Interviewer: The starting design is a 71-residue minibinder against a DUF4364 family protein from an unclassified Butyrivibrio.

Target: MSSQYLTLYKMIVLYMLRRSEGRLSKAQIYDFILEKEYTNFLTLQEVFSELADSDLITEKSEGNRTYLKMTDAGAETLEFFGNRVNPSIKDEIDEFFKENGMKMRDETAIGAYYKKTGENEYTVYLSATEGGSSLIDISIPVWTEEAAMAVCENWKKKNSSVYRFLLTELM

Starting design: SEEERLIEEFKEFLKKKLKELGIEVEEIEISQDEKGYWEARIIDPDGEVLNFIWAETTNVNIFFYRVYEQV

Folding the sequences together gives this model.
Amino acid sequence: MSSQYLTLYKMIVLYMLRRSEGRLSKAQIYDFILEKEYTNFLTLQEVFSELADSDLITEKSEGNRTYLKMTDAGAETLEFFGNRVNPSIKDEIDEFFKENGMKMRDETAIGAYYKKTGENEYTVYLSATEGGSSLIDISIPVWTEEAAMAVCENWKKKNSSVYRFLLTELM
Amino acid sequence: SEEERLIEEFKEFLKKKLKELGIEVEEIEISQDEKGYWEARIIDPDGEVLNFIWAETTNVNIFFYRVYEQV
């Protein structure tokens, strides 16, 4: 059931990897496919799992990012089944690599989260990305959940000015 | 309702992944703020928030990936 059902999306991922020069992160693939709404998160997670289980891709962690590479078996599979990818989807993928240098459109994505890291400690993580690439990641330990939430709320409002301030002071 | 179904499926997926890591979860709350941006809380059996995630996106599937990334 799952492998036949997933074949199109497996080929989409493999096609993206062929167009890359080994510089495509898992995050970039998720962002592209989910933004284009080709499928949903759980289906795509399963696609990655099956590609890895079948040795069609390998994963390599570098810092906070996971990069993917197509294996020789992956390339052969793409040769055999690649015509299942609709021409319009191939055009969108080709345009992504050609026009934006593997960046999503000029959209900034802001995130804020915290987790309990001790009895009286929360750690807040703040992020900003642009075109699928990280601009800044900040972590701040605080003593209470109330403080953690306050940091998150201020990041929602002040991320652009904070980022600009850091660049001005450190560059 | 499709969105509601995806949310419930994601909660079950996430609870299963967290259980594999030895983390007990009572409830996962997923909702949108006043601007339509998604947020989630992972709550343990004692009622404490283990994780809070907010992302500036209205796309629930991108949000699911953001949550999954953090756990």
């Amino acid at each position: 059931m799952s492998s036949q059902y997933l074949t199109l999306y497996k080929m989409i991922v493999l096609y993206m990897l062929r167009r890359s020069e080994g510089r495509l992160s898992k995050a970039q693939i998720y962002d592209f496919i989910l933004e284009k709404e080709y499928t949903n998160f759980l289906t795509l997670q399963e696609v990655f799992s099956e590609l890895a289980d079948s040795d069609l891709i390998t994963e390599k962690s570098e810092g906070n990012r996971t990069y993917l590479k197509m294996t020789d078996a992956g390339a052969e599979t793409l040769e055999f089944f690649g015509n299942r990818v609709n021409p319009s989807i191939k055009d969108e993928i080709d345009e992504f690599f050609k026009e934006n240098g593997m960046k999503m459109r000029d959209e900034t994505a802001i995130g804020a989260y915290y987790k309990k890291t001790g009895e009286n400690e929360y750690t807040v993580y703040l992020s900003a990305t642009e075109g699928g690439s990280s601009l800044i990641d900040i972590s701040i330990p605080v003593w209470t959940e109330e403080a953690a939430m306050a940091v998150c709320e201020n990041w929602k409002k002040k991320n652009s000015s904070v980022y600009r301030f850091l660049l001005t002071e450190l560059m | 309702s499709e969105e509601e179904r995806l949310i419930e499926e994601f909660k079950e997926f996430l609870k299963k992944k967290l259980k594999e890591l030895g983390i007990e979860v009572e409830e996962i709350e997923i909702s949108q703020d006043e601007k339509g941006y998604w947020e989630a809380r992972i709550i343990d059996p004692d009622g404490e928030v283990l994780n809070f995630i907010w992302a500036e996106t209205t796309n629930v599937n991108i949000f699911f990936y953001r949550v999954y990334e953090q756990v």

How does it sit?

Designer: All structures and outcomes here are predictions, with no measured affinity behind them. The binder's third strand pairs with the target backbone from Ile110 to Lys116. Its two helices gather around target Phe41, and the second also reaches target Tyr30, Asp31 and Leu34.

Interviewer: Take N51A with W54Y. Binder Asn51 grazes target Tyr114 and Lys115, while Trp54 lies against Ile110, Gly111 and Lys156 and pairs backbones with Ala112.

Designer: The mutant is far less likely to bind, by the model, and has no reliable placement. A smaller ring may cover the surface over target Gly111 poorly, though either mutation could be responsible.

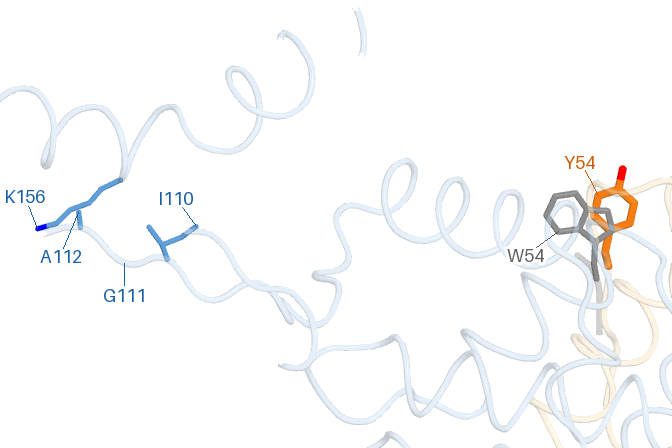
W54Y beside target Ile110, Gly111, Ala112 and Lys156, with the old side chain gray, the new one orange and target residues blue. These views use one predicted model apiece and draw its polar contacts as dashes; the discussion ignores those that don't recur across predictions.

Interviewer: What about L50Y and Y68F? Leu50 pairs backbones with target Lys116, and Tyr68 touches target Phe41.

Designer: They rank about level, so the start remains the working design. Both contacts persist, Phe68 adds target Gln45, and binder Asn51 and Gln70 engage target Lys115. Backbone pairing can accept different side chains, and the hydroxyl at 68 seems dispensable.

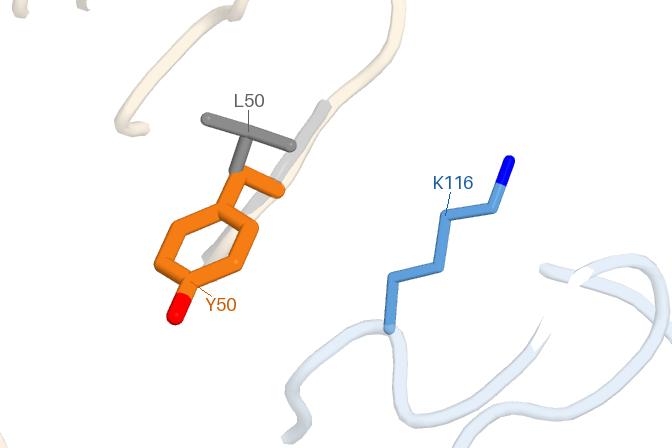
L50Y beside target Lys116.

Interviewer: And F52W with N61M? Phe52 pairs with target Tyr114 and rests against it, Met149 and Cys152. Asn61 touches target Leu34, Asn40 and Phe41, hydrogen-bonding to the Phe41 backbone.

Designer: That is predicted to be very damaging, leaving the binder's position uncertain. Tryptophan may be too bulky, or methionine's inability to make that hydrogen bond may matter.

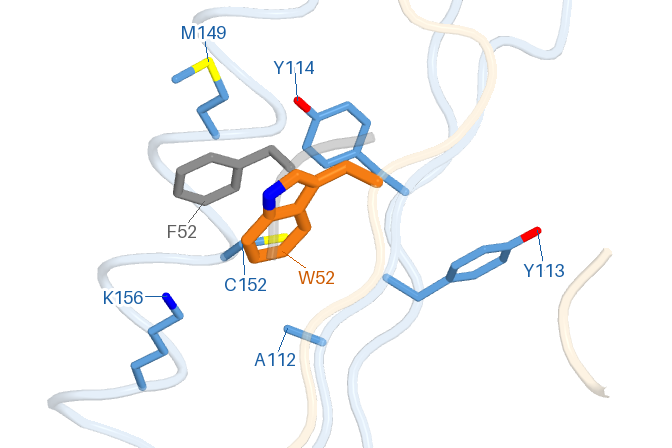
F52W among target Ala112, Tyr113, Tyr114, Met149, Cys152 and Lys156.

Interviewer: E48Q and Y68E alter Glu48, which forms a salt bridge with target Lys116, and Tyr68, on target Phe41.

Designer: Both together are predicted to be tolerated. Gln48 loses the bridge and binder Phe13 leaves target Gln45, but Glu68 still touches Phe41. Neither the bridge nor the ring at 68 appears essential.

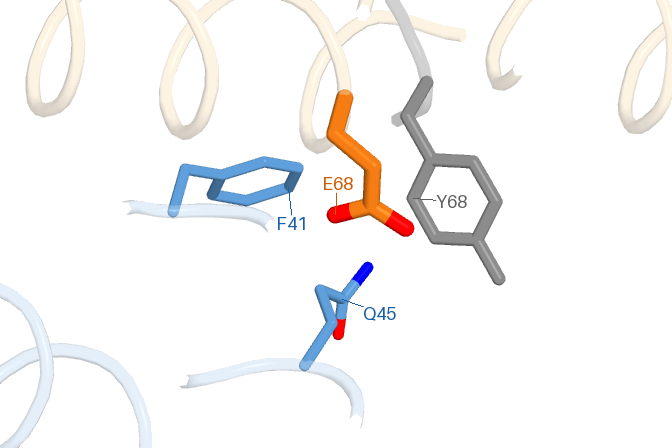
Y68E near target Phe41 and Gln45.

Interviewer: How do E56N and F64W fare? Glu56 touches and pairs backbones with target Ile110; Phe64 leans on target Phe41.

Designer: The ranking hardly moves. Asn56 keeps its hold and adds target Thr108 and Ala109, while binder Leu6 loses target Asn40. Trp64 stays on Phe41, suggesting room for a larger ring.

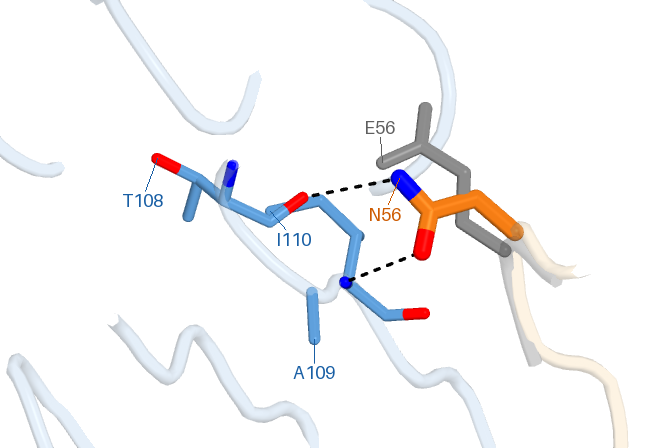
E56N alongside target Thr108, Ala109 and Ile110.

Interviewer: Consider I53V and F64L, where Ile53 sits against target Tyr113 and Phe64 against target Phe41.

Designer: The modelled interaction gets weaker. Both keep their partners, but the binder loses contacts with target Asn40, Gln45 and the Leu34 backbone while gaining Thr108 and Asp31. Smaller side chains may let it settle less snugly.

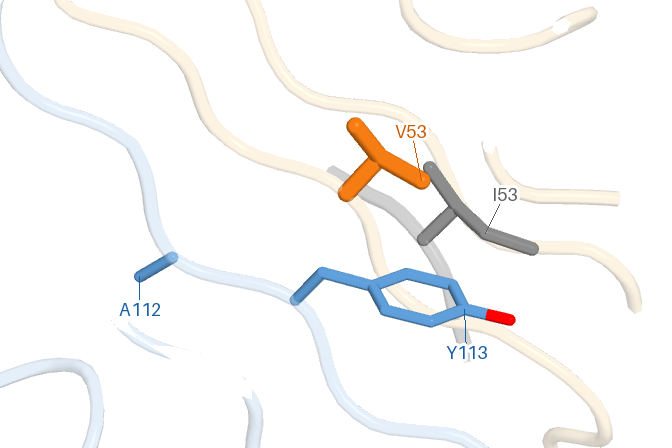
I53V beside target Ala112 and Tyr113.

Interviewer: What of R41T with E48D? The binder's Arg41 just brushes target Met149, and Glu48 bridges to target Lys116.

Designer: This mutant ranks much the same. Thr41 makes no lasting contact, Asp48 keeps the bridge, and binder Glu39 forms another with target Lys156. Arg41 probably contributes little.

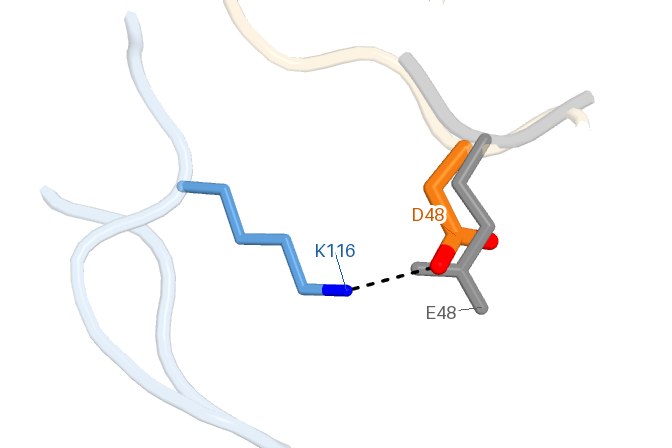
E48D beside target Lys116.

Interviewer: F13L and F52Q replace two rings: Phe13, on target Phe41, Leu42 and Gln45, and Phe52, on target Tyr114, Met149 and Cys152.

Designer: The model finds binding about as likely as before. Leu13 only skims the target, and Gln52 keeps just Tyr114, including the backbone pairing. New contacts from binder Glu9 to target Leu42 and binder Tyr68 to target Gln45 may compensate.

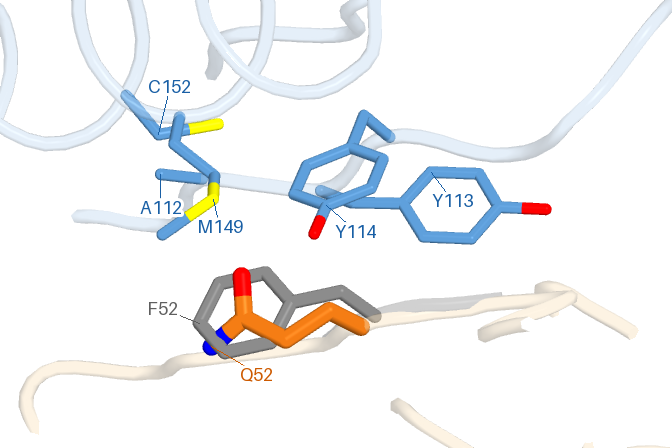
F52Q among target Ala112, Tyr113, Tyr114, Met149 and Cys152.

Interviewer: And F64I with E69R? Phe64 meets target Phe41, while Glu69 lightly touches target Ala27.

Designer: They rank far worse, with no dependable pose. Both non-aromatic replacements at 64 appear in poorer mutants, so a ring may suit Phe41 better, although the charge reversal at 69 could also hurt.

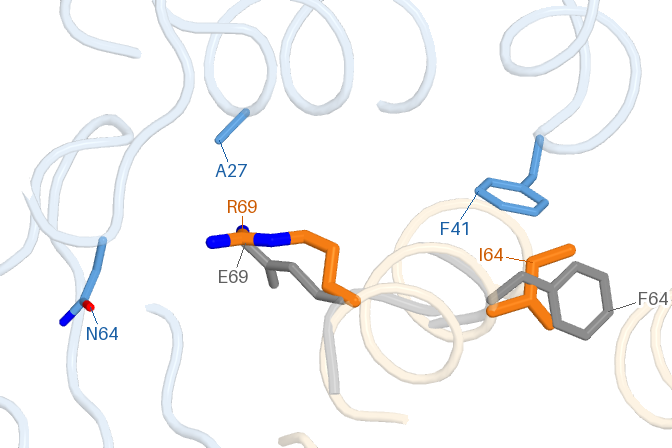
F64I and E69R laid onto the earlier design's pose, with target Ala27, Phe41 and Asn64.

Interviewer: Then A55G and Q70M. Ala55 grazes target Ile110 and Gly111, and Gln70 lies on target Tyr113.

Designer: Binding becomes much less likely, by the model, which cannot place the binder confidently. Glycine may loosen the pairing strand, but its effect cannot be separated from methionine's.

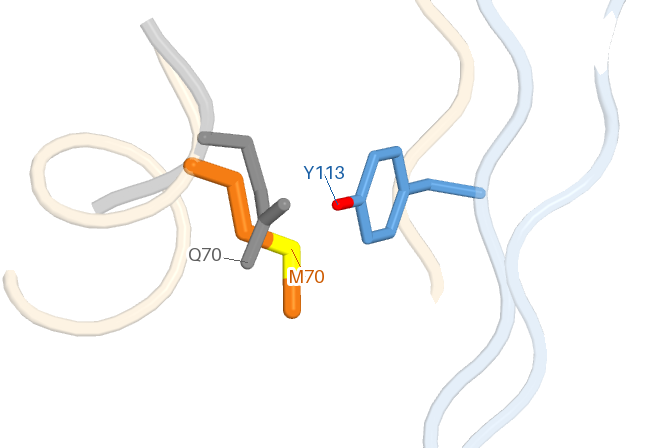
Q70M beside target Tyr113.

Interviewer: What happens with L50R and F52Y? Leu50 pairs with target Lys116, and Phe52 with target Tyr114, also touching Met149 and Cys152.

Designer: The pair is predicted to be advantageous and becomes the working design. Those contacts all remain, and Tyr52 adds a hydrogen bond to target Lys156. Its hydroxyl could help, as could arginine at 50.

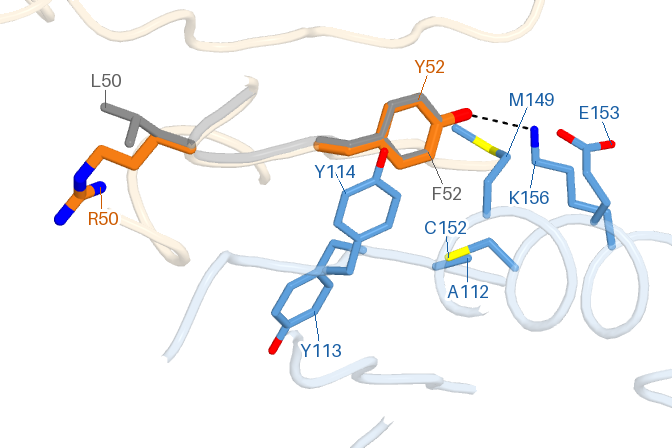
F52Y and L50R, with target Ala112, Tyr113, Tyr114, Met149, Cys152, Glu153 and Lys156.

Interviewer: From there, Y52F removes the hydroxyl that reaches target Lys156, and Q70N shortens the side chain on target Tyr113.

Designer: The ranking is essentially unchanged, so the working design stays. The Lys156 bond disappears, Asn70 still touches Tyr113, and binder Glu56 gains a hydrogen bond to the target Ile110 backbone. The hydroxyl alone therefore may not explain the earlier gain.

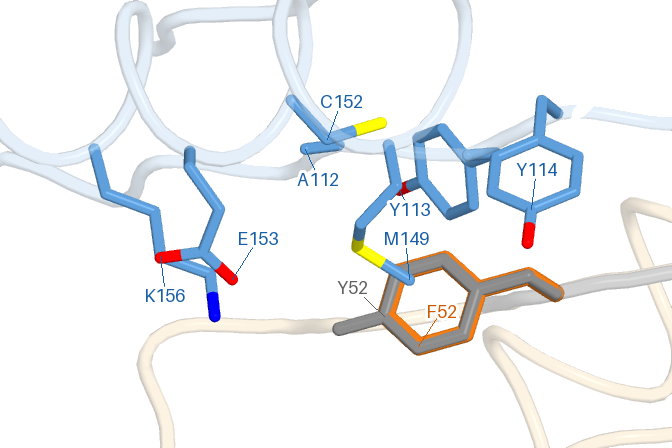
Y52F among target Ala112, Tyr113, Tyr114, Met149, Cys152, Glu153 and Lys156.

Interviewer: How about W54D with N61V? Trp54 covers target Ile110, Gly111 and Lys156; Asn61 nestles among target Leu34, Asn40 and Phe41.

Designer: The prediction is severely damaging, with no trustworthy arrangement. Aspartate lacks the broad nonpolar face, and valine cannot offer a side-chain hydrogen bond to the Phe41 backbone. Either loss might suffice.

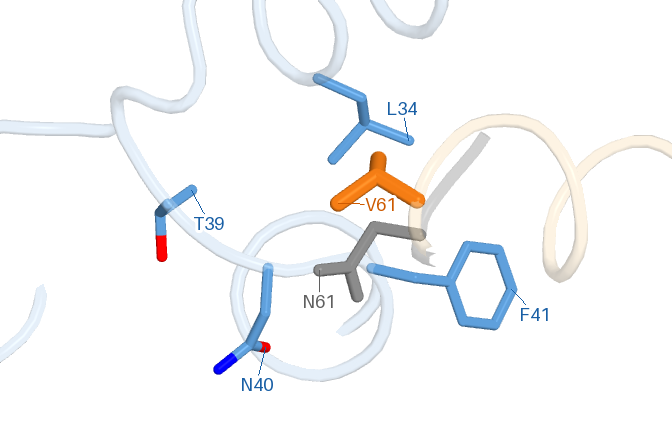
N61V laid onto the earlier design's pose, with target Leu34, Thr39, Asn40 and Phe41.

Interviewer: Take R50Y and Q70V. Arg50 pairs backbones with target Lys116, and Gln70 rests on target Tyr113.

Designer: The modelled interaction gets stronger, and both mutations join the working design. The old contacts hold, Val70 adds a backbone hydrogen bond to target Lys115, and binder Asn51 engages Lys115 and the Tyr114 backbone. Similar contacts arose with L50Y without a gain, so valine on Tyr113, or the combination, may be what counts.

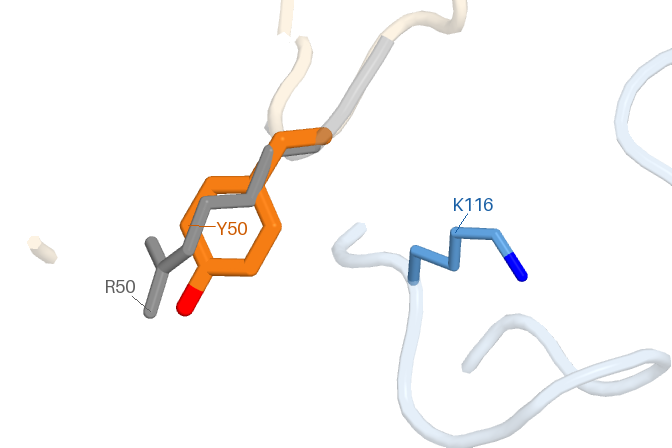
R50Y beside target Lys116.

Interviewer: What about V49W and Y52I? Val49 touches target Glu145, and Tyr52 spans target Tyr114, Met149, Cys152 and Lys156.

Designer: That mutant ranks much worse. Trp49 shifts to target Lys115, and Ile52 loses Cys152 and Lys156. Backbone pairing with target Tyr114 and Lys116 breaks, as does binder Glu48's salt bridge. The strand seems to peel away, which a new bridge from binder Glu39 to Lys156 does not offset.

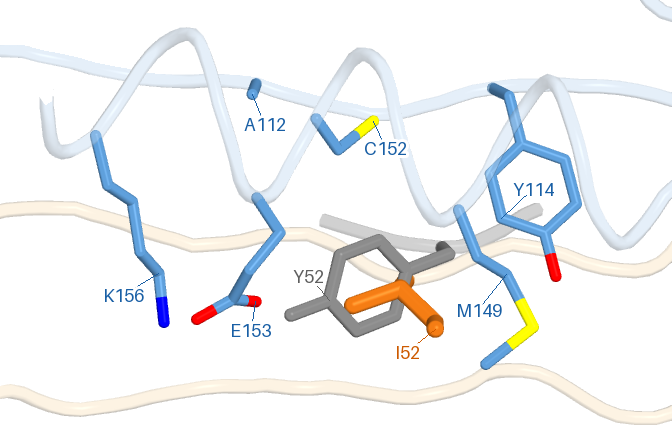
Y52I among target Ala112, Tyr114, Met149, Cys152, Glu153 and Lys156.

Interviewer: And Y52F with V70N? Tyr52 hydrogen-bonds to target Lys156, while Val70 contacts target Tyr113 and Lys115.

Designer: The modelled interaction weakens sharply. Phe52 loses the Lys156 bond, while Asn70 keeps its contacts and even hydrogen-bonds to Tyr113. These same residues were tolerated alongside Arg50, and the contacts don't explain the difference. The comparison is now with a better design, and Tyr50 appears unable to sustain that gain alone.

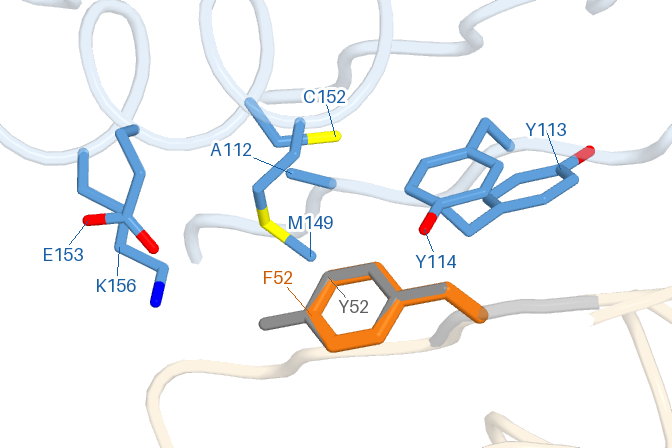
Y52F with target Ala112, Tyr113, Tyr114, Met149, Cys152, Glu153 and Lys156.

Interviewer: Consider Y50E and Y65V. Tyr50 pairs with target Lys116, and Tyr65 lies against target Ala27, Tyr30 and Phe41.

Designer: By the model, this mutant is far less likely to bind. Glu50 keeps the pairing, but Val65 no longer reaches Ala27. Binder Asn51 and Val70 lose target Lys115, and Asn51 also loses Tyr114. Both patches probably suffer.

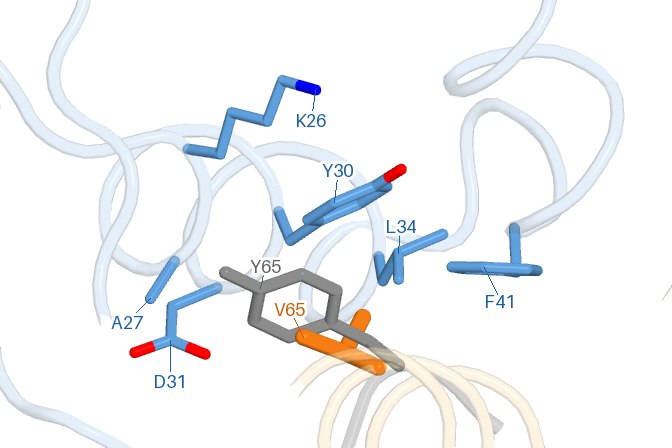
Y65V among target Lys26, Ala27, Tyr30, Asp31, Leu34 and Phe41.

Interviewer: What do W54A and R66I do? Trp54 covers target Ile110, Gly111 and Lys156, and Arg66 forms a salt bridge with target Asp31.

Designer: They are predicted to be highly damaging. Ala54 retains only backbone pairing with target Ala112, and Ile66 loses the bridge, merely brushing target Thr108. Lost packing and lost charge pairing could both contribute.

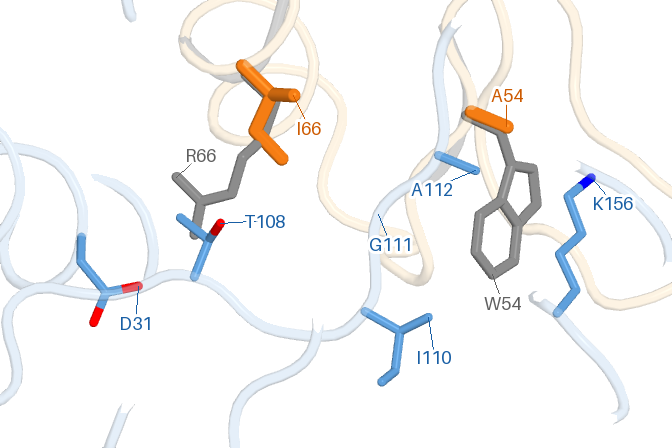
W54A and R66I, with target Asp31, Thr108, Ile110, Gly111, Ala112 and Lys156.

Interviewer: Which design ranks best overall?

Designer: The one carrying L50Y, F52Y and Q70V. It ranks far better than the start, with a confidently predicted interface.

Its sequence is: SEEERLIEEFKEFLKKKLKELGIEVEEIEISQDEKGYWEARIIDPDGEVYNYIWAETTNVNIFFYRVYEVV

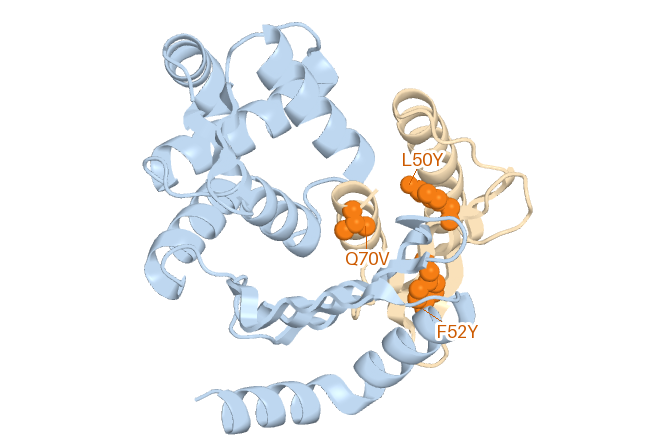
The whole final complex, target pale blue and binder pale orange, with side chains that differ from the start as orange spheres.

Interviewer: What does this target want from a binder?

Designer: The predictions favor an intact strand, binder positions 50 to 56, paired along target Ile110 to Lys116. They favor Trp54 over target Gly111, and Tyr50, Tyr52 and Val70 together, with Ile53 and Val70 against target Tyr113. Around target Phe41, they favor aromatic side chains at binder 64 and 65 and a hydrogen-bonding Asn61, with Arg66 facing target Asp31. Binder positions 13, 41, 48, 56 and 68 look more forgiving.

Since mutations came in pairs, individual blame is uncertain. Still, the predictions argue against shrinking Trp54 or Tyr65, making 61 nonpolar, replacing the ring at 64 with an aliphatic side chain, or putting glycine or ill-fitting bulk along the pairing strand.